Mutations in a nanobody designed against a methyltransferase type 11 domain-containing protein

The starting design was a nanobody (VHH) modelled with its CDR2 running alongside a strand of the target, a methyltransferase type 11 domain-containing protein. All structures and binding changes described here were computational predictions, not observations.

Target sequence: MQYDHVDYCQRVDQLGNFATASASLIYACHVLEHFSRWDYTKVLKEWHRVLEPGGVLRLSVPDFAACAKLYYEEGLQSGLTGLVGLVVGGQRDQYDFHGMIFDEQILTGSLLEVGFTSVRPWDWRHVEHGQIDDYSQAYLPHMDKEHGLLMSLNLEATA

Starting design: QVQLVESGGGLVQAGGSLRLSCAASGYTDSILAMGWFRQAPGKEREGVAAMWLRGPFLLYADSVKGRFTISRDKGKNTVYLQMDSLKPEDTATYYCAAGTRDSTDGLYNHWGQGTQVTVSS

Predicted starting complex, target first:
Amino acid sequence: MQYDHVDYCQRVDQLGNFATASASLIYACHVLEHFSRWDYTKVLKEWHRVLEPGGVLRLSVPDFAACAKLYYEEGLQSGLTGLVGLVVGGQRDQYDFHGMIFDEQILTGSLLEVGFTSVRPWDWRHVEHGQIDDYSQAYLPHMDKEHGLLMSLNLEATA
Amino acid sequence: QVQLVESGGGLVQAGGSLRLSCAASGYTDSILAMGWFRQAPGKEREGVAAMWLRGPFLLYADSVKGRFTISRDKGKNTVYLQMDSLKPEDTATYYCAAGTRDSTDGLYNHWGQGTQVTVSS
Repeated sequence: MQYDHVDYCQRVDQLGNFATASASLIYACHVLEHFSRWDYTKVLKEWHRVLEPGGVLRLSVPDFAACAKLYYEEGLQSGLTGLVGLVVGGQRDQYDFHGMIFDEQILTGSLLEVGFTSVRPWDWRHVEHGQIDDYSQAYLPHMDKEHGLLMSLNLEATA
Repeated sequence: QVQLVESGGGLVQAGGSLRLSCAASGYTDSILAMGWFRQAPGKEREGVAAMWLRGPFLLYADSVKGRFTISRDKGKNTVYLQMDSLKPEDTATYYCAAGTRDSTDGLYNHWGQGTQVTVSS
């Protein structure tokens, strides 16, 4: 039985319509953080199963280190203004909650534990789907992609 | 109920392109994901590409890597499969699939009737 607030996010952890080792790429942008701290590694395992050896899992999640950097450097005047949604989700409906927060160390460790290798950053300017303006391109100040701080942790790994 | 209608199939020479469309109708607010599957005669059905409608989630099969692109029409619940550099082995019936929040057995629980793609050498 699923809880309402994770209903749609947990659906991507169930790729039973896709055979083991049948995909070369899974790209998930601001999806993984909607799973609980209890469930997100199960999601990574299912994505690992579907990827062929040498296939790529490409992830984007809110970057807690970026949030902390911005808070420390500018937050004494603004506090958490502008950061709440990155940490706990926008909460605009029952599905827009974050169940987990990530930094590079936690996400890398989880990917390695599941069986991925070659964990590395990726640049939205250099990928085929980079034409889609999604949260992998989320900068603060809003839309300042030249001088702003990227608020997304963009990591990819080889299955 | 969700209904899916595929279109855009046909006969094309190797190296050519086709664009498949899948229009979703009915209770479309419940759709979380849409994707494309294909089945050639005598073969198992295979997933080709998938996307998540409530955020960017993309999956591509190895056999179509770099040649096919899934996309959507915002606000119309229409998903496309752009197929470039087609090969005879891409010949198959292509099915659109949708996953709703009610699905109990995998991501996809609604299927179209299919559209034929034939790639001649």

Residues are numbered sequentially along each chain, not by an antibody scheme, and belong to the binder unless assigned to the target. P56, L58, Y60 and D62 formed backbone hydrogen bonds along the target's S22 to C29. F57 sat among the target's V12, L15, I26, A28 and W47, while F37, A50, L59 and Y108 gathered around target F18. L32 of CDR1 lay against target Y8, and CDR3 hydrogen-bonded to target R11 and N17. Each variant was built on and compared with the template, the best design up to that point.

L32M/L58I ranked worse than the starting design. L32 had contacted target Y8, and L58 target Y27 and H129, but the variant could not be placed reliably. Isoleucine branches closer to the backbone and may have fitted differently, although its effect could not be separated from methionine's.

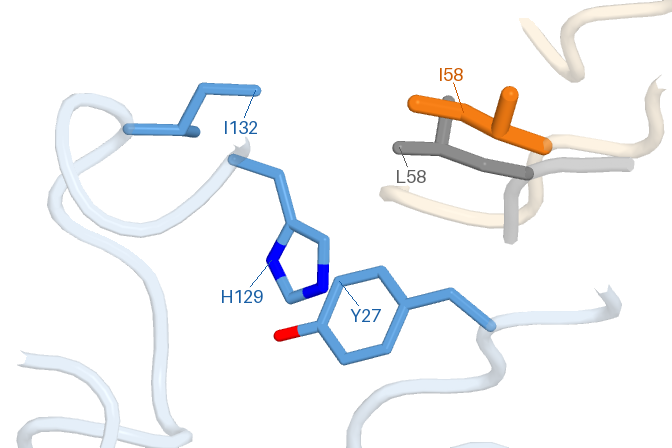
L58I near target Y27, H129 and I132, with the old side chain in gray, the new one in orange and target residues in blue. The close-ups each come from a single predicted structure, whose polar contacts are dashed; a bond that most other predictions lack is treated as absent in the text.

F57N/Y108K gave a predicted loss. Both mutations replaced aromatic rings with polar groups, one in the hydrophobic pocket around target I26 and W47, the other beside target N17 and F18. No dependable binding geometry emerged, plausibly because both nonpolar surfaces lost a partner.

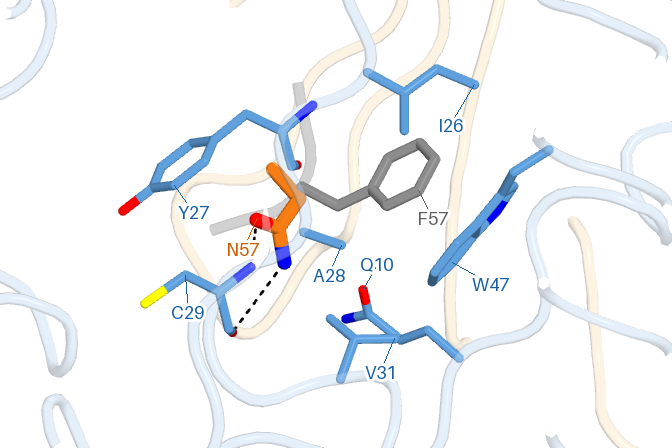
F57N with target I26, A28, V31 and W47.

T100Y was expected to hurt. T100 had only grazed target R11, and the variant's placement was uncertain. The larger ring may have disturbed CDR3, but the contacts offered no explanation.

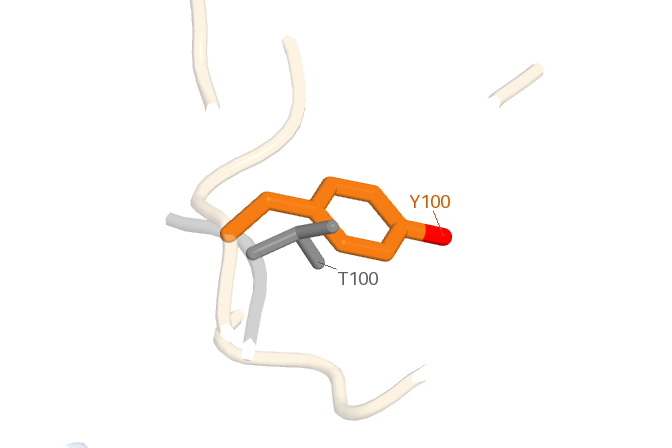
T100Y, with no target residue close enough to be drawn.

With L32T/F57Y/D102E, predicted binding was reduced. The variant shortened the side chain facing target Y8, added a hydroxyl to the pocket-filling ring, and lengthened an acid that had no steady contact. Its position on the target was unresolved. Burying a hydroxyl could have been costly, though no mutation was isolated.

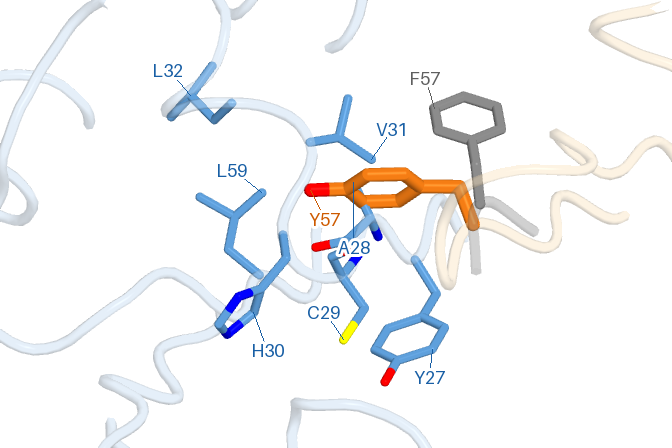
F57Y, with the variant overlaid on the earlier design's pose, near target A28, C29 and V31.

F57N on its own ranked worse, again without a trustworthy model of the complex. This substitution was therefore sufficient for a predicted loss. A small polar amide was probably a poor match for the nonpolar pocket that phenylalanine had filled.

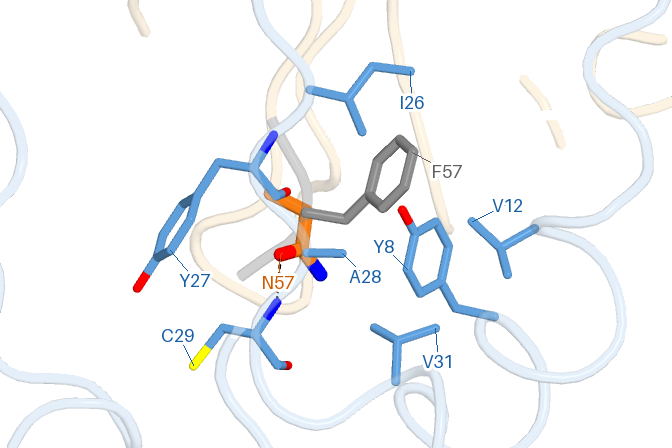
F57N with target V12, I26, A28 and V31.

R101G/D102I/T104I weakened the modelled interaction. R101 had made a backbone hydrogen bond to target R11, T104 had brushed the same residue, and D102 had no lasting contact. The variant found no well-defined position. Adding a flexible glycine and two branched hydrophobic residues may have reshaped CDR3.

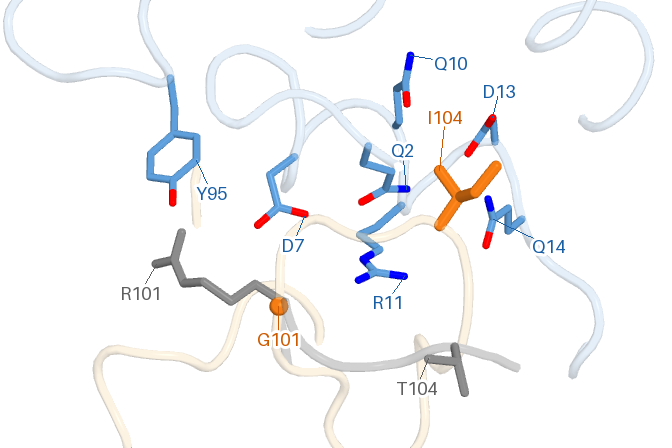
R101G and T104I, with the variant overlaid on the earlier design's pose, near target R11, Q14 and Y95.

L32E/P56L produced a large predicted gain and became the template. E32 formed a salt bridge with target R11, which leucine could not do. L56 kept the backbone hydrogen bond to target C29 and the contact with target D134, and added packing against target Y27 and I132. Elsewhere, T100 gained a backbone hydrogen bond to target R11, while L107 lost one to target N17. Both charge pairing and wider hydrophobic contact plausibly contributed.

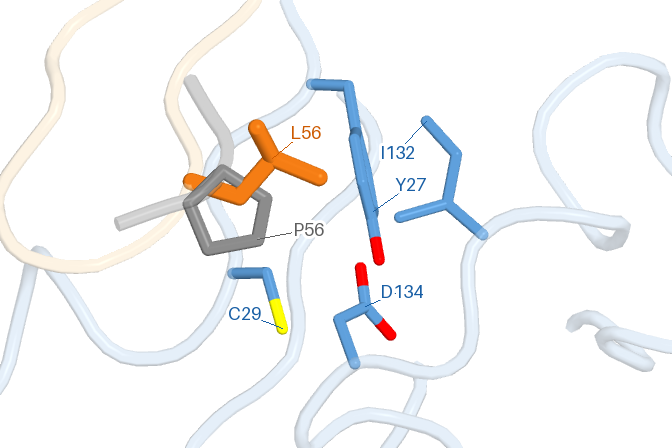
P56L with target Y27, C29, I132 and D134.

F57Q/L107V ranked far worse than this template. Glutamine put another amide in place of the pocket-filling ring, and valine shortened a side chain that had rested on target G16. No reliable arrangement was obtained. The result agreed with F57N, although L107V may also have contributed.

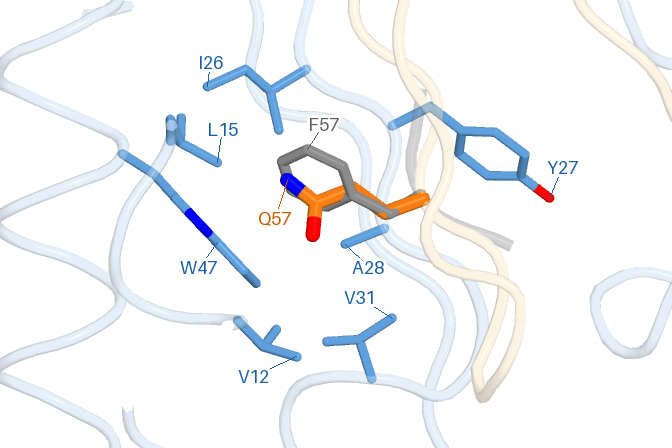
F57Q with target V12, L15, I26 and W47.

E32L/W52H/S103P led to a large predicted loss. The mutations removed the acid paired with target R11, shrank the ring against target V12 and V31, and introduced proline where the backbone had hydrogen-bonded to target R11. Any of these could have mattered, and the variant's placement was too uncertain to interpret.

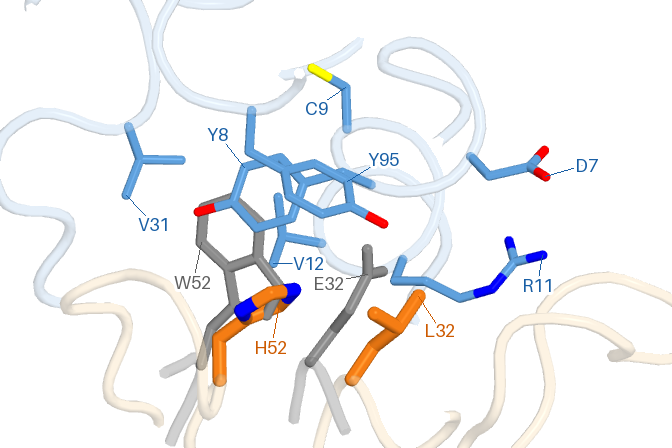
W52H and E32L with target Y8, R11, V12 and V31.

R54D reduced predicted binding. In the template, R54 formed a salt bridge with target D93 and lay against target Y95, whereas D54 held no steady contact. The contact between L56 and target I132 also disappeared. Reversing the charge probably exchanged attraction for repulsion near an acidic patch.

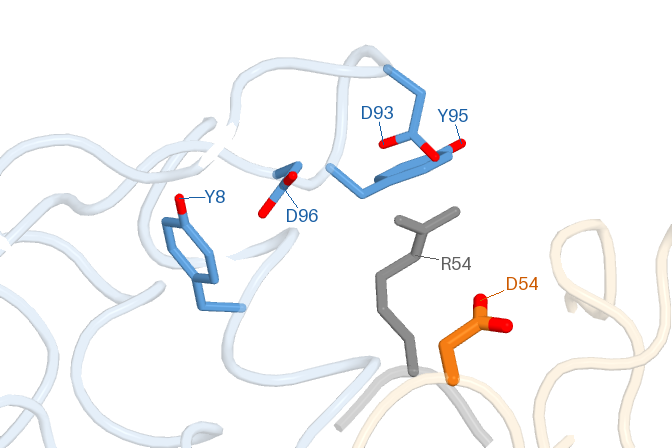
R54D with target D93, Y95 and D96.

G55P/R101P/Y108F improved predicted binding and was carried forward as the template. G55 had scarcely reached the target, but P55 nestled against target H30 and V31, and its ring may also have stiffened CDR2. P101 gave up arginine's contact with target Y95 and the backbone hydrogen bond to target R11. F108 retained tyrosine's contacts with target N17 and F18, suggesting that the hydroxyl was dispensable. W52 gained contacts with target L15 and F18, while R54 lost its salt bridge. The added packing apparently outweighed the losses, but no single mutation could be credited.

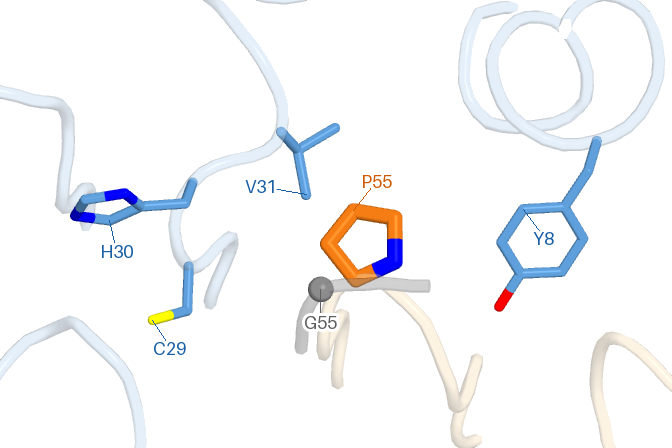
G55P with target Y8, C29, H30 and V31.

L59Y/G106K made the modelled interaction much weaker. Y59 still touched target F18 and A23, but traded target I26 for V50 and hydrogen-bonded to target S22. K106 added a backbone hydrogen bond to target R11, which glycine had only skimmed. However, F37, W52 and L107 each lost a packing contact. The new hydrogen bonds seemingly did not compensate for a poorer fit, and lysine may have been unwelcome near a positive charge.

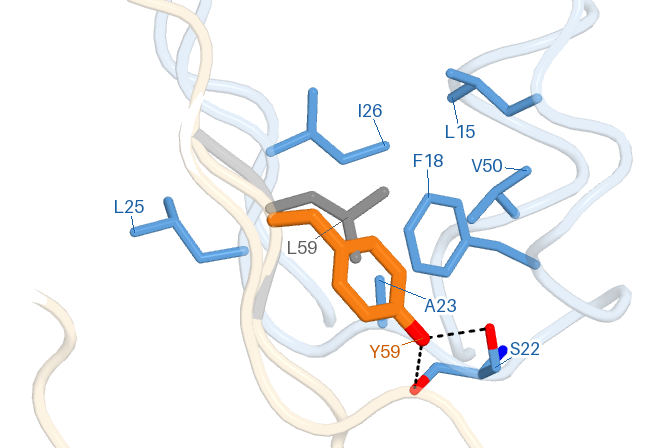
L59Y with target F18, S22, I26 and V50.

L59Y/L107S gave a predicted loss. Y59 made the same exchange of contacts, while S107 barely reached target N17, where leucine had covered both target G16 and N17. The two tyrosine variants together suggested that leucine suited position 59 better, although tyrosine was never tested alone.

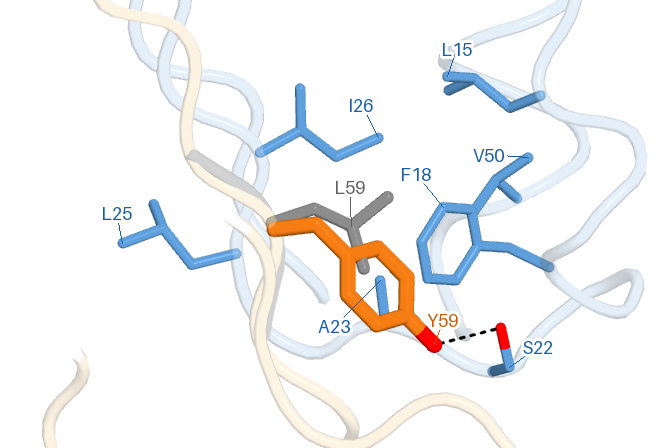
L59Y with target F18, A23, I26 and V50.

E32V/L53V/L56Y was expected to hurt considerably. V32 kept the contact that E32 now made with target Y8, but could not form the salt bridge to target R11. Y56 preserved the backbone pairing yet lost target I132 and D134, and position 53 had no steady contact in either form. The likely cause was the loss of interactions introduced with L32E/P56L.

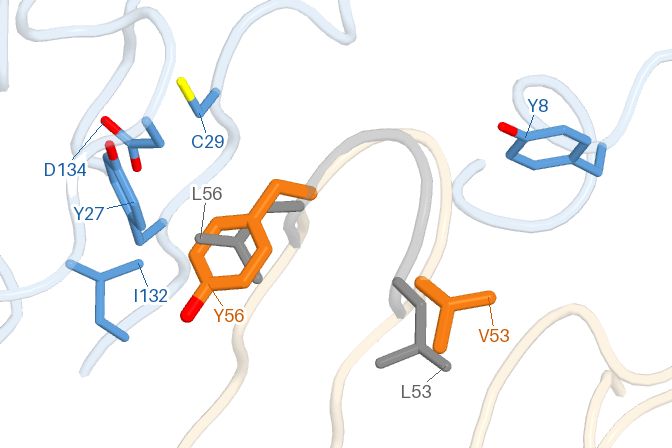
L56Y and L53V with target Y27, C29, I132 and D134.

P55L sharply reduced predicted binding. Leucine kept target V31 but lost target H30, and contacts from E32 to target Y8, W52 to target F18, and L56 to target I132 vanished as well. Such widespread changes from one substitution suggested that proline helped hold the loop in shape.

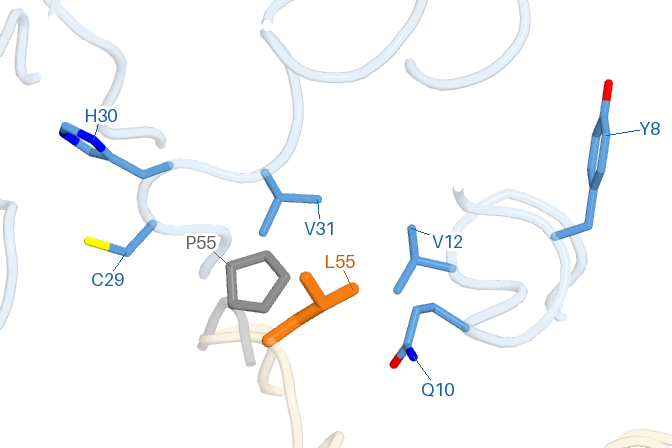
P55L with target C29, H30 and V31.

G99L ranked better and became the template. Glycine had made no steady contact, and leucine only brushed target R11, so the contacts did not explain the predicted gain. Leucine may instead have steadied the base of CDR3.

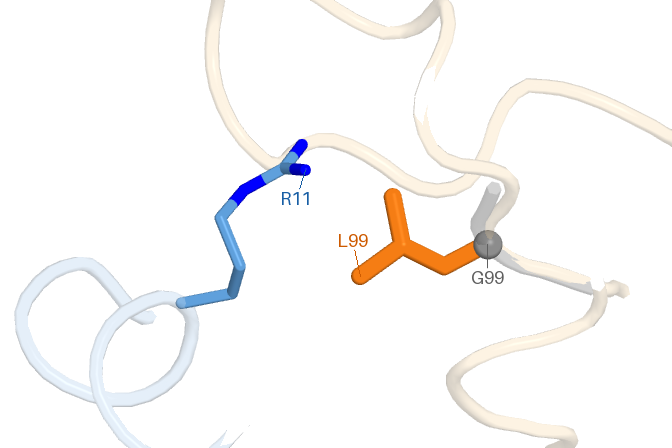
G99L with target R11.

L59G/G106P resulted in a large predicted loss. Glycine removed the side chain lying on target F18, A23 and I26, while proline constrained a CDR3 position at the edge of target R11, Q14 and N17. The complex could not be modelled with confidence. An emptied hydrophobic site and a distorted loop were both possible causes.

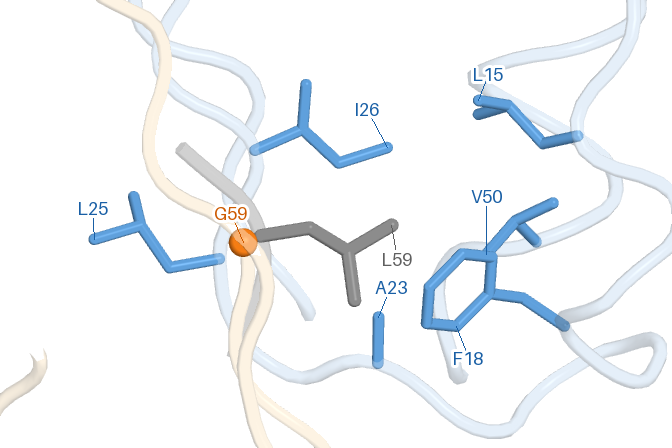
L59G, with the variant overlaid on the earlier design's pose, near target F18, A23 and I26.

The best design overall carried L32E/G55P/P56L/G99L/R101P/Y108F. It ranked far better than the starting design, and its interface was predicted with confidence.

Final design: QVQLVESGGGLVQAGGSLRLSCAASGYTDSIEAMGWFRQAPGKEREGVAAMWLRPLFLLYADSVKGRFTISRDKGKNTVYLQMDSLKPEDTATYYCAALTPDSTDGLFNHWGQGTQVTVSS

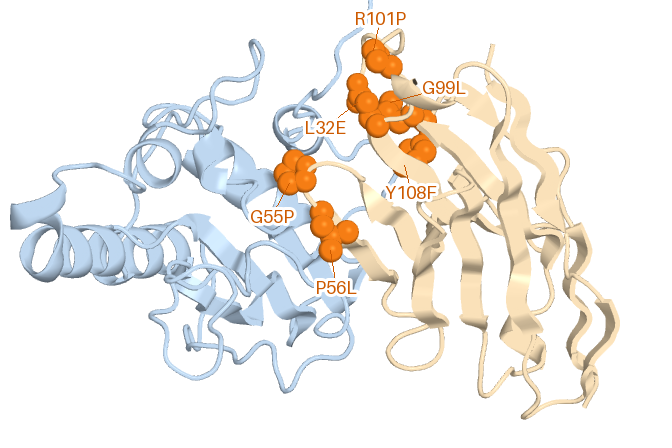
The whole final complex, with the target in pale blue, the binder in pale orange and side chains that differ from the start as orange spheres.

The predictions favored a binder that paired its backbone with the target's S22 to C29 and covered the neighboring nonpolar surface. That meant phenylalanine at 57 for the pocket around target I26 and W47, leucine at 59 and aromatic rings at 52 and 108 around target F18, and leucines at 56 and 58 beside target Y27. They also favored an acid at 32 to meet target R11, proline at 55 against target H30 and V31, and leucine at 99. Single mutations argued against asparagine at 57, aspartate at 54, leucine at 55 and tyrosine at 100. Combined mutations argued, less conclusively, against other polar groups at 57, tyrosine or glycine at 59, smaller side chains at 107, and removal of the charge at 32.